# Engineering a nanobody against FliT

The target is protein FliT from Methylobacter.

Target sequence: MHTKADQLLDLTRAMLAAAQSDDWDEFELQEQQRSAMLDVIFGNQDDMESAKLYLADAIEQLLLIDQEITALISQQRDLASQELRHLKHARQGNKAYQIAADDPL

Starting nanobody, numbered sequentially along the chain: EVQLVESGGGVVQPGRSLRLSCAASGFVILLSDMHWVRQAPGKGLEWIGNINNGGITDYNPSLKSLVTISRDDSTNTLYLQMNSLRAEDTAIYYCARGIGHARPPAYWGKGTLVTVSS

This is the structural model for those sequences.
């Protein structure tokens, strides 16, 4: 039986495992699924506070795992260079209406 | 619907401080990777920094001593504190929501203009 808490933690643990294995394509797929689930859970303003309370333990564990994921990303890549590359890519994706993303940090 | 609305921009004298706000709706900023980015006139986008869902901040090294990113989960609002403003800090300032750790931000606000002028 899968609760929403169990599903969120399963996705988060799958993300950690993918990051540990340098499988960033798999990491991205799992993170997209988790993000979509969080949007469903917290996208309804009327239910937001009760969802936070109901899922408090799962959210705490998720955040601890995400700290470890963040450390793995920093360890394997220059964090400033990674953030620059991601920002340049996003600027083209969202800013394709205006600017090429070649600027340094 | 995901929406990001920046505010707090305007004309400010050099040497002053300014705090920008980004009001978010349609998602929870506590559980999101949130970014501040700026664009000076005639220049490209410059990443300022982010705060991840764990509350860990990371900053552009050239700006690290001048800016602070924070959030208020109860109001679902992201903040950028800027100190010791200079003419080169004149820019449109954007907040942006990332989908995840490995992806660039997907949702952007319309921006708020900060002009640093005597």
């Amino acid at each position: 039986m899968h609760t929403k808490a169990d599903q969120l933690l399963d996705l988060t643990r799958a993300m950690l495992a993918a990051a540990q294995s340098d499988d960033w394509d798999e990491f991205e797929l799992q993170e997209q699924q988790r993000s979509a689930m969080l949007d469903v859970i917290f996208g309804n303003q009327d239910d937001m506070e009760s969802a936070k309370l109901y899922l408090a333990d799962a959210i705490e564990q998720l955040l601890l795992i995400d700290q470890e994921i963040t450390a793995l990303i920093s360890q394997q890549r220059d964090l400033a260079s990674q953030e620059l590359r991601h920002l340049k890519h996003a600027r083209q994706g969202n800013k394709a209406y205006q600017i090429a993303a070649d600027d340094p940090l | 619907e995901v929406q990001l609305v920046e505010s707090g921009g305007g004309v400010v004298q050099p040497g002053r401080s300014l705090r920008l706000s980004c009001a978010a709706s349609g998602f929870v900023i506590l559980l999101s990777d949130m970014h501040w980015v700026r664009q000076a006139p005639g220049k490209g986008l410059e990443w300022i920094g982010n705060i991840n869902n764990g509350g860990i901040t990371d900053y552009n090294p050239s700006l690290k001593s001048l800016v602070t990113i924070s959030r208020d989960d109860s109001t679902n609002t992201l903040y950028l504190q800027m100190n010791s403003l200079r003419a080169e800090d004149t820019a449109i300032y954007y907040c942006a929501r990332g989908i995840g750790h490995a992806r660039p931000p997907a949702y952007w606000g319309k921006g708020t203009l900060v002009t640093v002028s005597s």

All structures and outcomes are computed rather than measured, with each effect drawn from a comparison of predicted interfaces.

## CDR3 and CDR1

The first variant carries Gly100→Tyr in CDR3, where the glycine only grazes target Glu31. Following this swap, the complex shows about the same predicted binding, so the starting design remains the incumbent, the best so far. The tyrosine rests against target Phe27, Glu31 and Asp66, with a backbone hydrogen bond to Glu31. However, the pose shifts and binder Leu31 leaves target Leu38, which may cancel the gain.

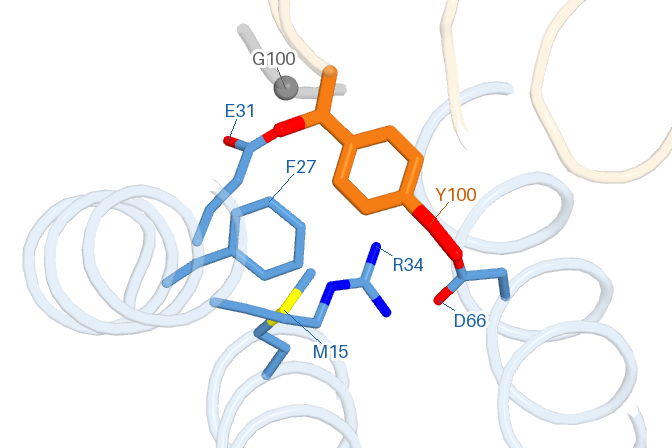
Gly100→Tyr, with the old side chain in gray, the new one in orange, and target residues including Phe27, Glu31 and Asp66 in blue. In every panel, a dashed line is a polar contact in that particular model; only those that persist from model to model count as bonds in the text.

Gly100→Thr replaces the same glycine beside target Glu31. The predicted outlook for binding is negative, and the variant cannot be placed reliably on the target. Since the larger tyrosine is tolerated, size is an unlikely cause; threonine's branching next to the backbone may strain the loop.

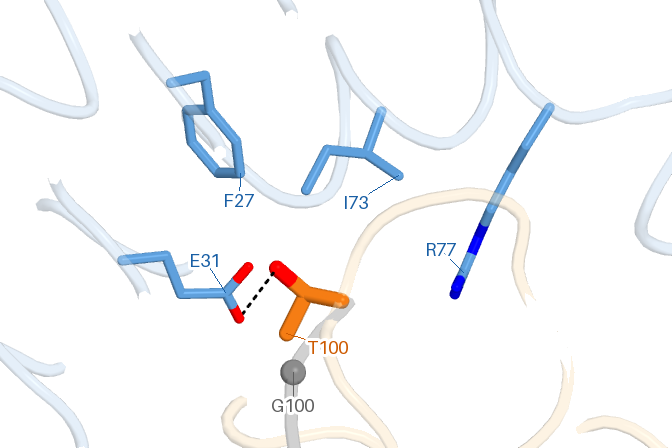
Gly100→Thr, shown with target Phe27, Glu31, Ile73 and Arg77.

In CDR1, Val28→Pro exchanges a residue that lies against target Phe42 and Met48. The call on predicted binding is roughly neutral, and valine stays. Proline keeps both contacts, plausibly because it too is compact and nonpolar, although the pose moves and binder Arg103 loses its salt bridge to target Glu28.

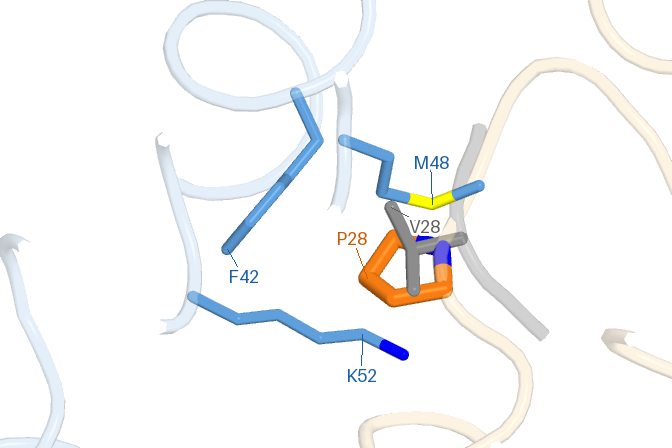
Val28→Pro, shown with target Phe42, Met48 and Lys52.

Pro104→Ser alters a CDR3 residue with no consistent target contact. Given this swap, predicted binding drops, and no dependable pose emerges. Contacts do not explain the loss, but proline restricts the backbone and may hold the neighbouring residues in position.

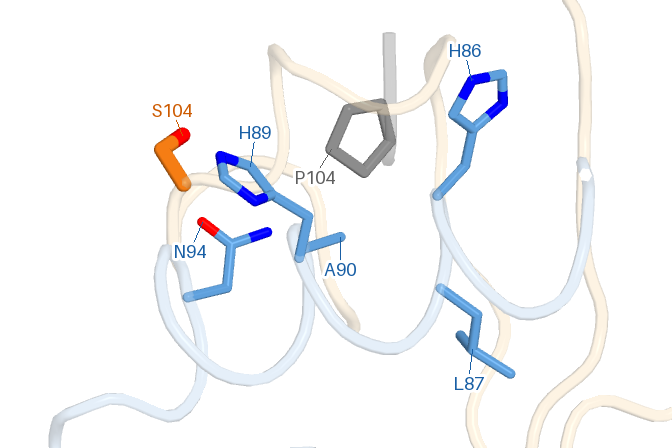
Binder Pro104→Ser laid onto the incumbent's pose, with target His86, Leu87, His89 and Ala90.

Ala102→Ile enlarges another CDR3 residue that lacks a steady partner. With it, the modelled complex seems about as tightly bound, and the incumbent stands. Isoleucine reaches target Phe27 in a shifted pose, but this added hydrophobic contact is apparently too little to matter.

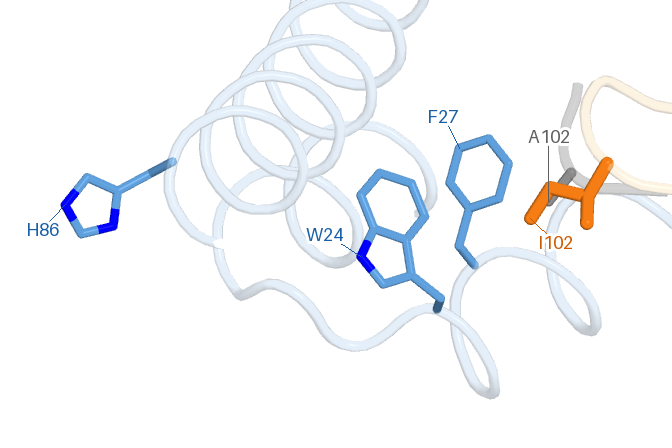
Ala102→Ile, shown with target Trp24, Phe27 and His86.

Arg97→Ile replaces the CDR3 arginine that forms a salt bridge with target Asp39. Following the swap, computed binding is reduced, and the binder's placement becomes uncertain. A short, uncharged side chain cannot pair with the aspartate, which suggests that the bridge helps anchor the loop.

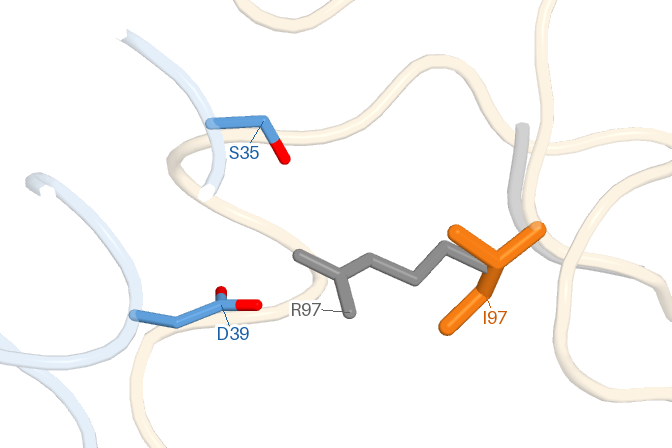
Arg97→Ile laid onto the incumbent's pose, with target Ser35 and Asp39.

## CDR2 and the middle of CDR3

Asp58→Met changes a CDR2 residue that has no regular contact with the target. The complex shows essentially unchanged binding in the prediction, so aspartate is retained. Methionine finds no partner either, but the pose shifts. Binder Gly26 and Ile99 gain backbone hydrogen bonds to target Gln45 and Ser35, respectively, and binder Arg103 meets target Gln32. Meanwhile binder Leu31 loses target Leu38, perhaps offsetting these gains.

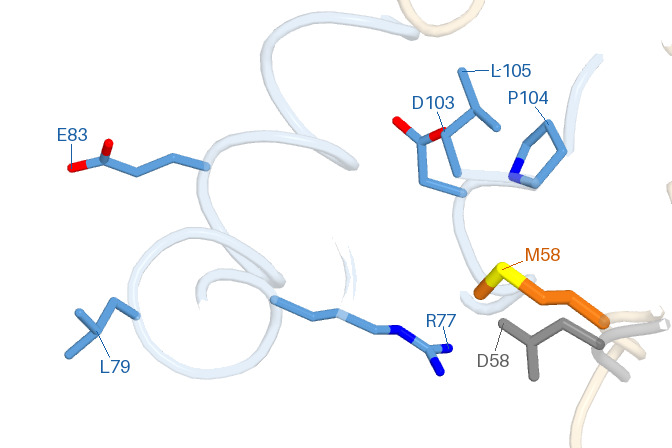
Asp58→Met, shown with target Arg77, Leu79, Glu83 and Pro104.

Asn53→Arg replaces a CDR2 residue that touches target Leu63 and Asp66 and hydrogen bonds to the latter. The computed binding outlook is negative, with no well-defined pose. Although arginine could in principle pair with the aspartate, it may be too long for this site.

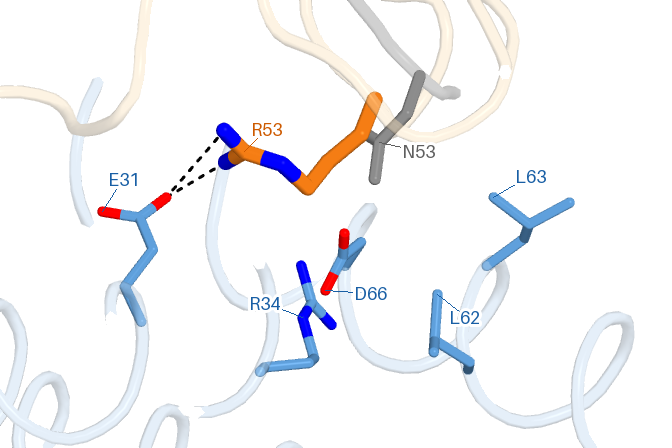
Asn53→Arg, shown with target Arg34, Leu62, Leu63 and Asp66.

Ala102→Leu returns to the CDR3 alanine that makes no lasting contact. The call on predicted binding is favorable, and this variant becomes the incumbent. In a shifted pose, leucine settles against target Trp24, Glu28 and Ile73. Isoleucine has the same mass and brings no clear gain, so shape probably matters: leucine branches farther from the backbone and may fit this largely hydrophobic patch better.

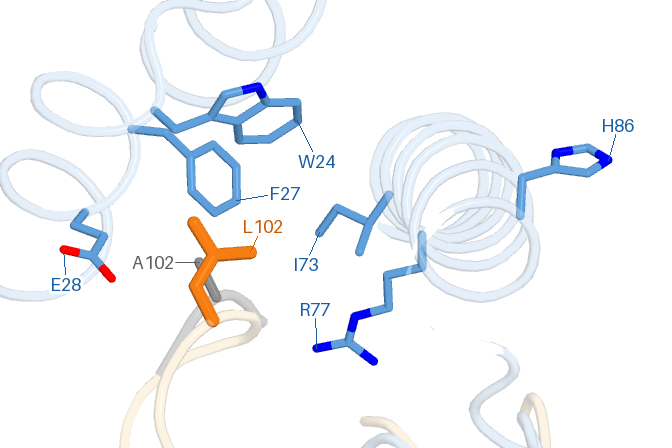
Ala102→Leu, shown with target Trp24, Phe27, Glu28 and Ile73.

On this new background, Arg103→Leu replaces the binder arginine paired with target Glu28. Predicted binding drops sharply, and the complex has no reliable arrangement. The lost salt bridge is a likely contributor, though the Val28→Pro variant loses it without clear cost, so arginine's charge or polarity may also matter more broadly.

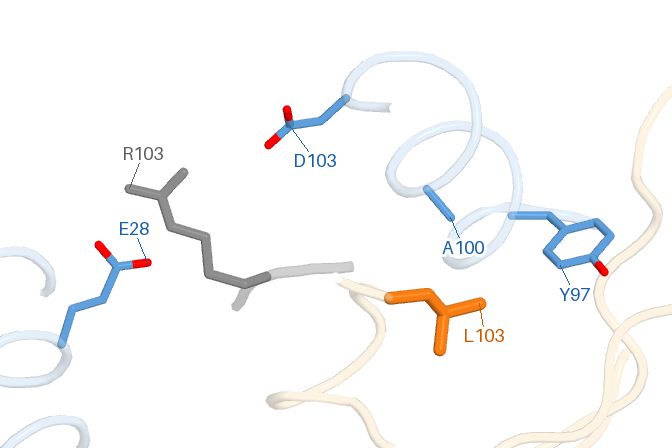
Arg103→Leu laid onto the incumbent's pose, with target Glu28, Tyr97, Ala100 and Asp103.

## CDR2 and its neighbouring loops

Leu31→Val + Asn53→Arg alters CDR1 and CDR2 together. In the incumbent, the leucine contacts target Leu38, Phe42 and Ile59, while the asparagine engages target Leu63 and Asp66. Following these swaps, modelled binding is reduced and the pose is unresolved. Valine may be too short for the hydrophobic patch, but Asn53→Arg is already unfavorable alone, so the valine's own effect is unclear.

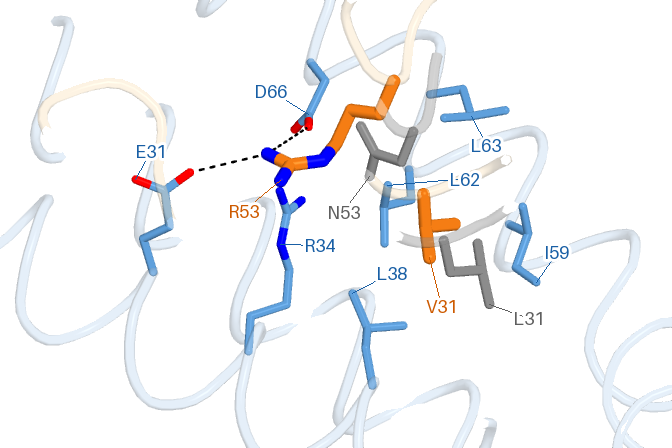
Leu31→Val + Asn53→Arg, shown with target Leu38, Ile59, Leu63 and Asp66.

Ile56→Asp + His101→Phe spans CDR2 and CDR3. The isoleucine has no steady partner, whereas the histidine lies against target Phe27, Glu31 and Ile73 and hydrogen bonds to Glu31 through both side chain and backbone. With this pair, the predicted complex seems far more loosely bound, and its geometry is uncertain. Phenylalanine lacks histidine's polar nitrogens, and aspartate adds negative charge against an acidic target. Either swap could be responsible.

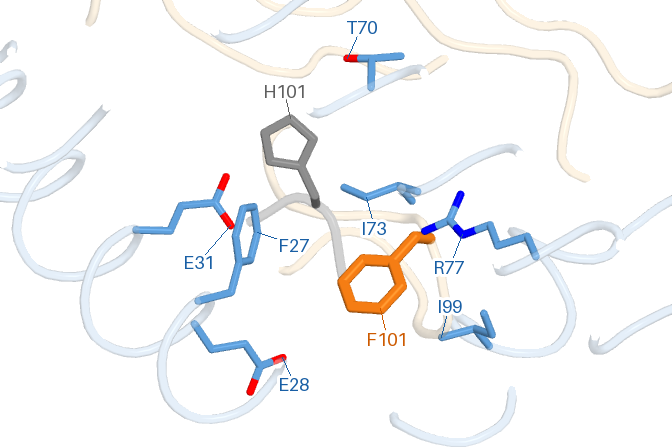
His101→Phe laid onto the incumbent's pose, with target Phe27, Glu28, Glu31 and Ile73.

Asp33→Asn + Asn53→Pro changes a CDR1 aspartate without stable contacts and the CDR2 asparagine that meets target Leu63 and Asp66. Following these swaps, the complex shows greatly improved predicted binding, and both join Leu102 in the incumbent. Binder Asn33 brushes target Glu31, and Pro53 rests on target Asp66. Backbone hydrogen bonds appear from binder Gly54 to target Asp66 and Gln67, and from binder Gly26 to target Gln45. Removing a negative charge may ease repulsion, and proline may set the CDR2 backbone for bonding, but neither swap is tested alone.

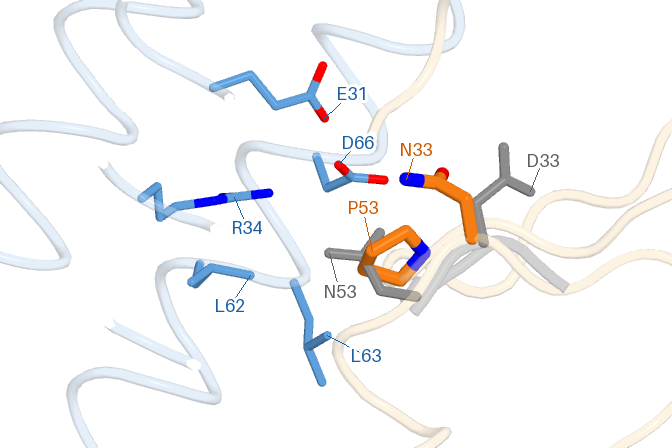
Asp33→Asn + Asn53→Pro, shown with target Glu31, Arg34, Leu63 and Asp66.

## The start of CDR1 and the CDR2 turn

Phe27→Met replaces a binder CDR1 ring that only skims target Phe42 and Met48. The predicted outlook for binding is strongly negative, and no trustworthy pose results. Such light contacts hardly explain so large a loss; the ring may instead support the fold of CDR1.

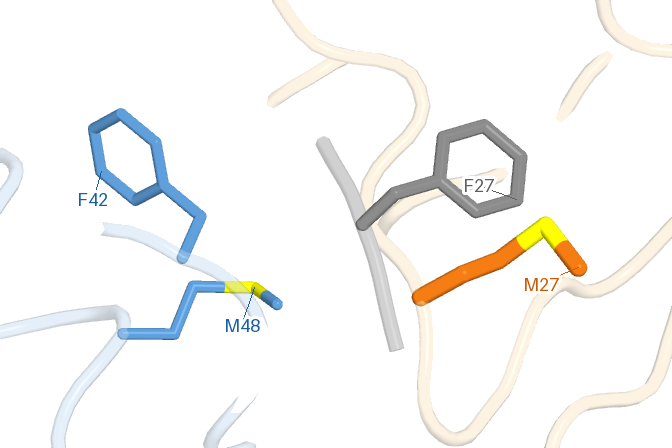
Binder Phe27→Met laid onto the incumbent's pose, with target Phe42 and Met48.

Gly54→Glu adds a side chain where the CDR2 backbone hydrogen bonds to target Asp66 and Gln67. The call on computed binding is strongly unfavorable, and the binder has no settled position. Glutamate may repel target Asp66, or the turn may need the flexibility and close approach that glycine allows.

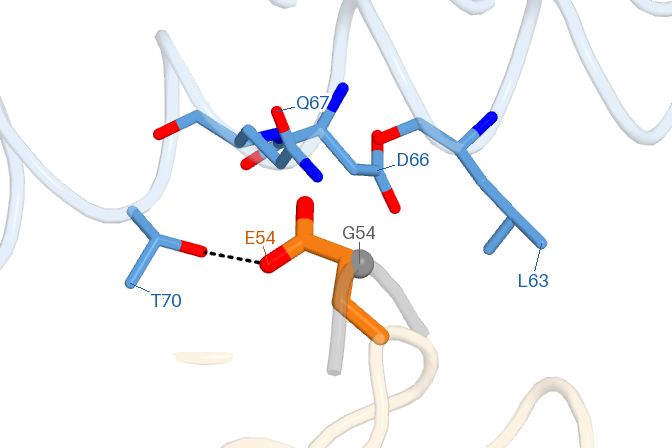
Gly54→Glu, shown with target Leu63, Asp66, Gln67 and Thr70.

Val28→Lys exchanges the CDR1 valine that now contacts target Phe42, Met48 and Lys52. Given this swap, predicted binding falls steeply, leaving the pose in doubt. The earlier tolerance of proline suggests that this site suits compact nonpolar residues, whereas lysine brings a long, positively charged chain to a hydrophobic patch beside another lysine.

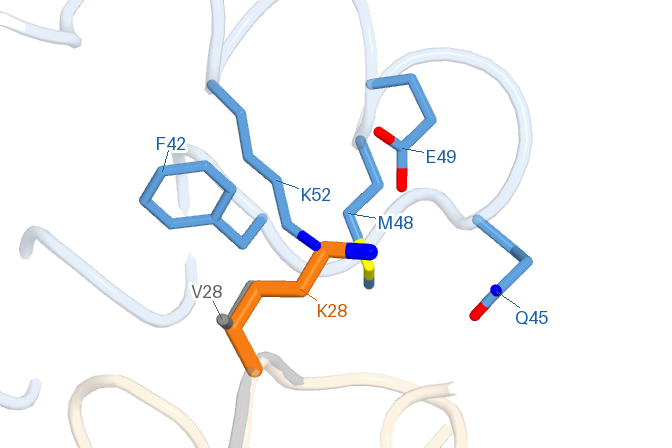
Val28→Lys laid onto the incumbent's pose, with target Phe42, Met48, Glu49 and Lys52.

Gly26→His replaces the CDR1 glycine whose backbone hydrogen bonds to target Gln45. Following the swap, predicted binding is enhanced, and the variant becomes the incumbent. Histidine keeps that bond and adds one to the backbone of target Gly43, which probably helps secure this edge of the interface.

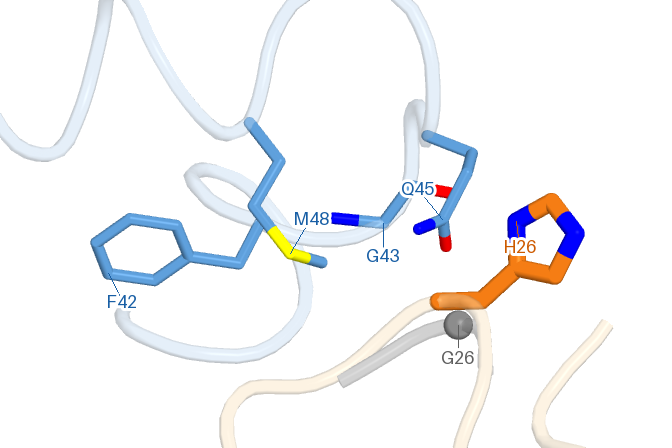
Gly26→His, shown with target Phe42, Gly43, Gln45 and Met48.

## The interface as a whole

The best design carries Gly26→His + Asp33→Asn + Asn53→Pro + Ala102→Leu. Its interface is modelled with confidence, and it is predicted to bind far better than the starting nanobody.

Final sequence: EVQLVESGGGVVQPGRSLRLSCAASHFVILLSNMHWVRQAPGKGLEWIGNINPGGITDYNPSLKSLVTISRDDSTNTLYLQMNSLRAEDTAIYYCARGIGHLRPPAYWGKGTLVTVSS

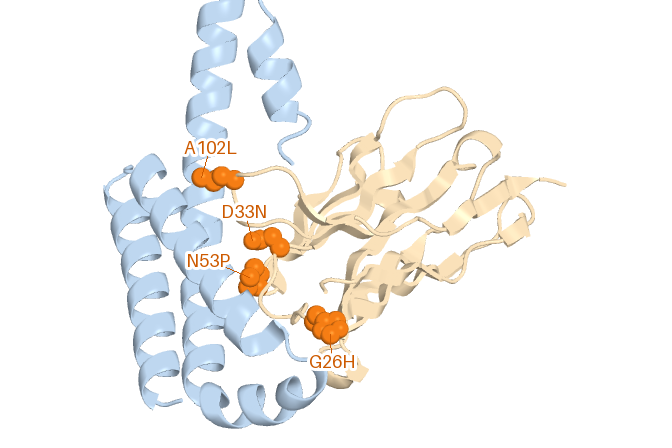
The final complex, with the target in pale blue, the binder in pale orange, and side chains that differ from the start as orange spheres.

In CDR1, the predictions favor nonpolar side chains against FliT's hydrophobic helical surface. Binder Val28 covers target Phe42 and Met48, Leu30 meets target Leu63, and Leu31 sits among target Leu38, Phe42, Ile59 and Leu62. Binder His26 supplies hydrogen bonds alongside them.

In CDR2, they favor Pro53, together with neutral Asn33 in CDR1, and a glycine at 54 whose backbone reaches target Asp66 and Gln67. Binder Asn52 hydrogen bonds to target Thr70, while binder Asp58 and framework Asp73 pair with target Arg77 and Lys52, respectively.

In CDR3, they favor arginines at 97 and 103 opposite target Asp39 and Glu28, a hydrogen-bonding ring at 101 beside target Glu31 and Asp66, and leucine at 102 against target Trp24, Phe27 and Ile73.

The predictions disfavor lysine at binder position 28, arginine at 53, glutamate at 54 and threonine at 100, as well as hydrophobic replacements for the CDR3 arginines. They also favor keeping binder Phe27 and Pro104, which make little direct contact but may shape the loops that do.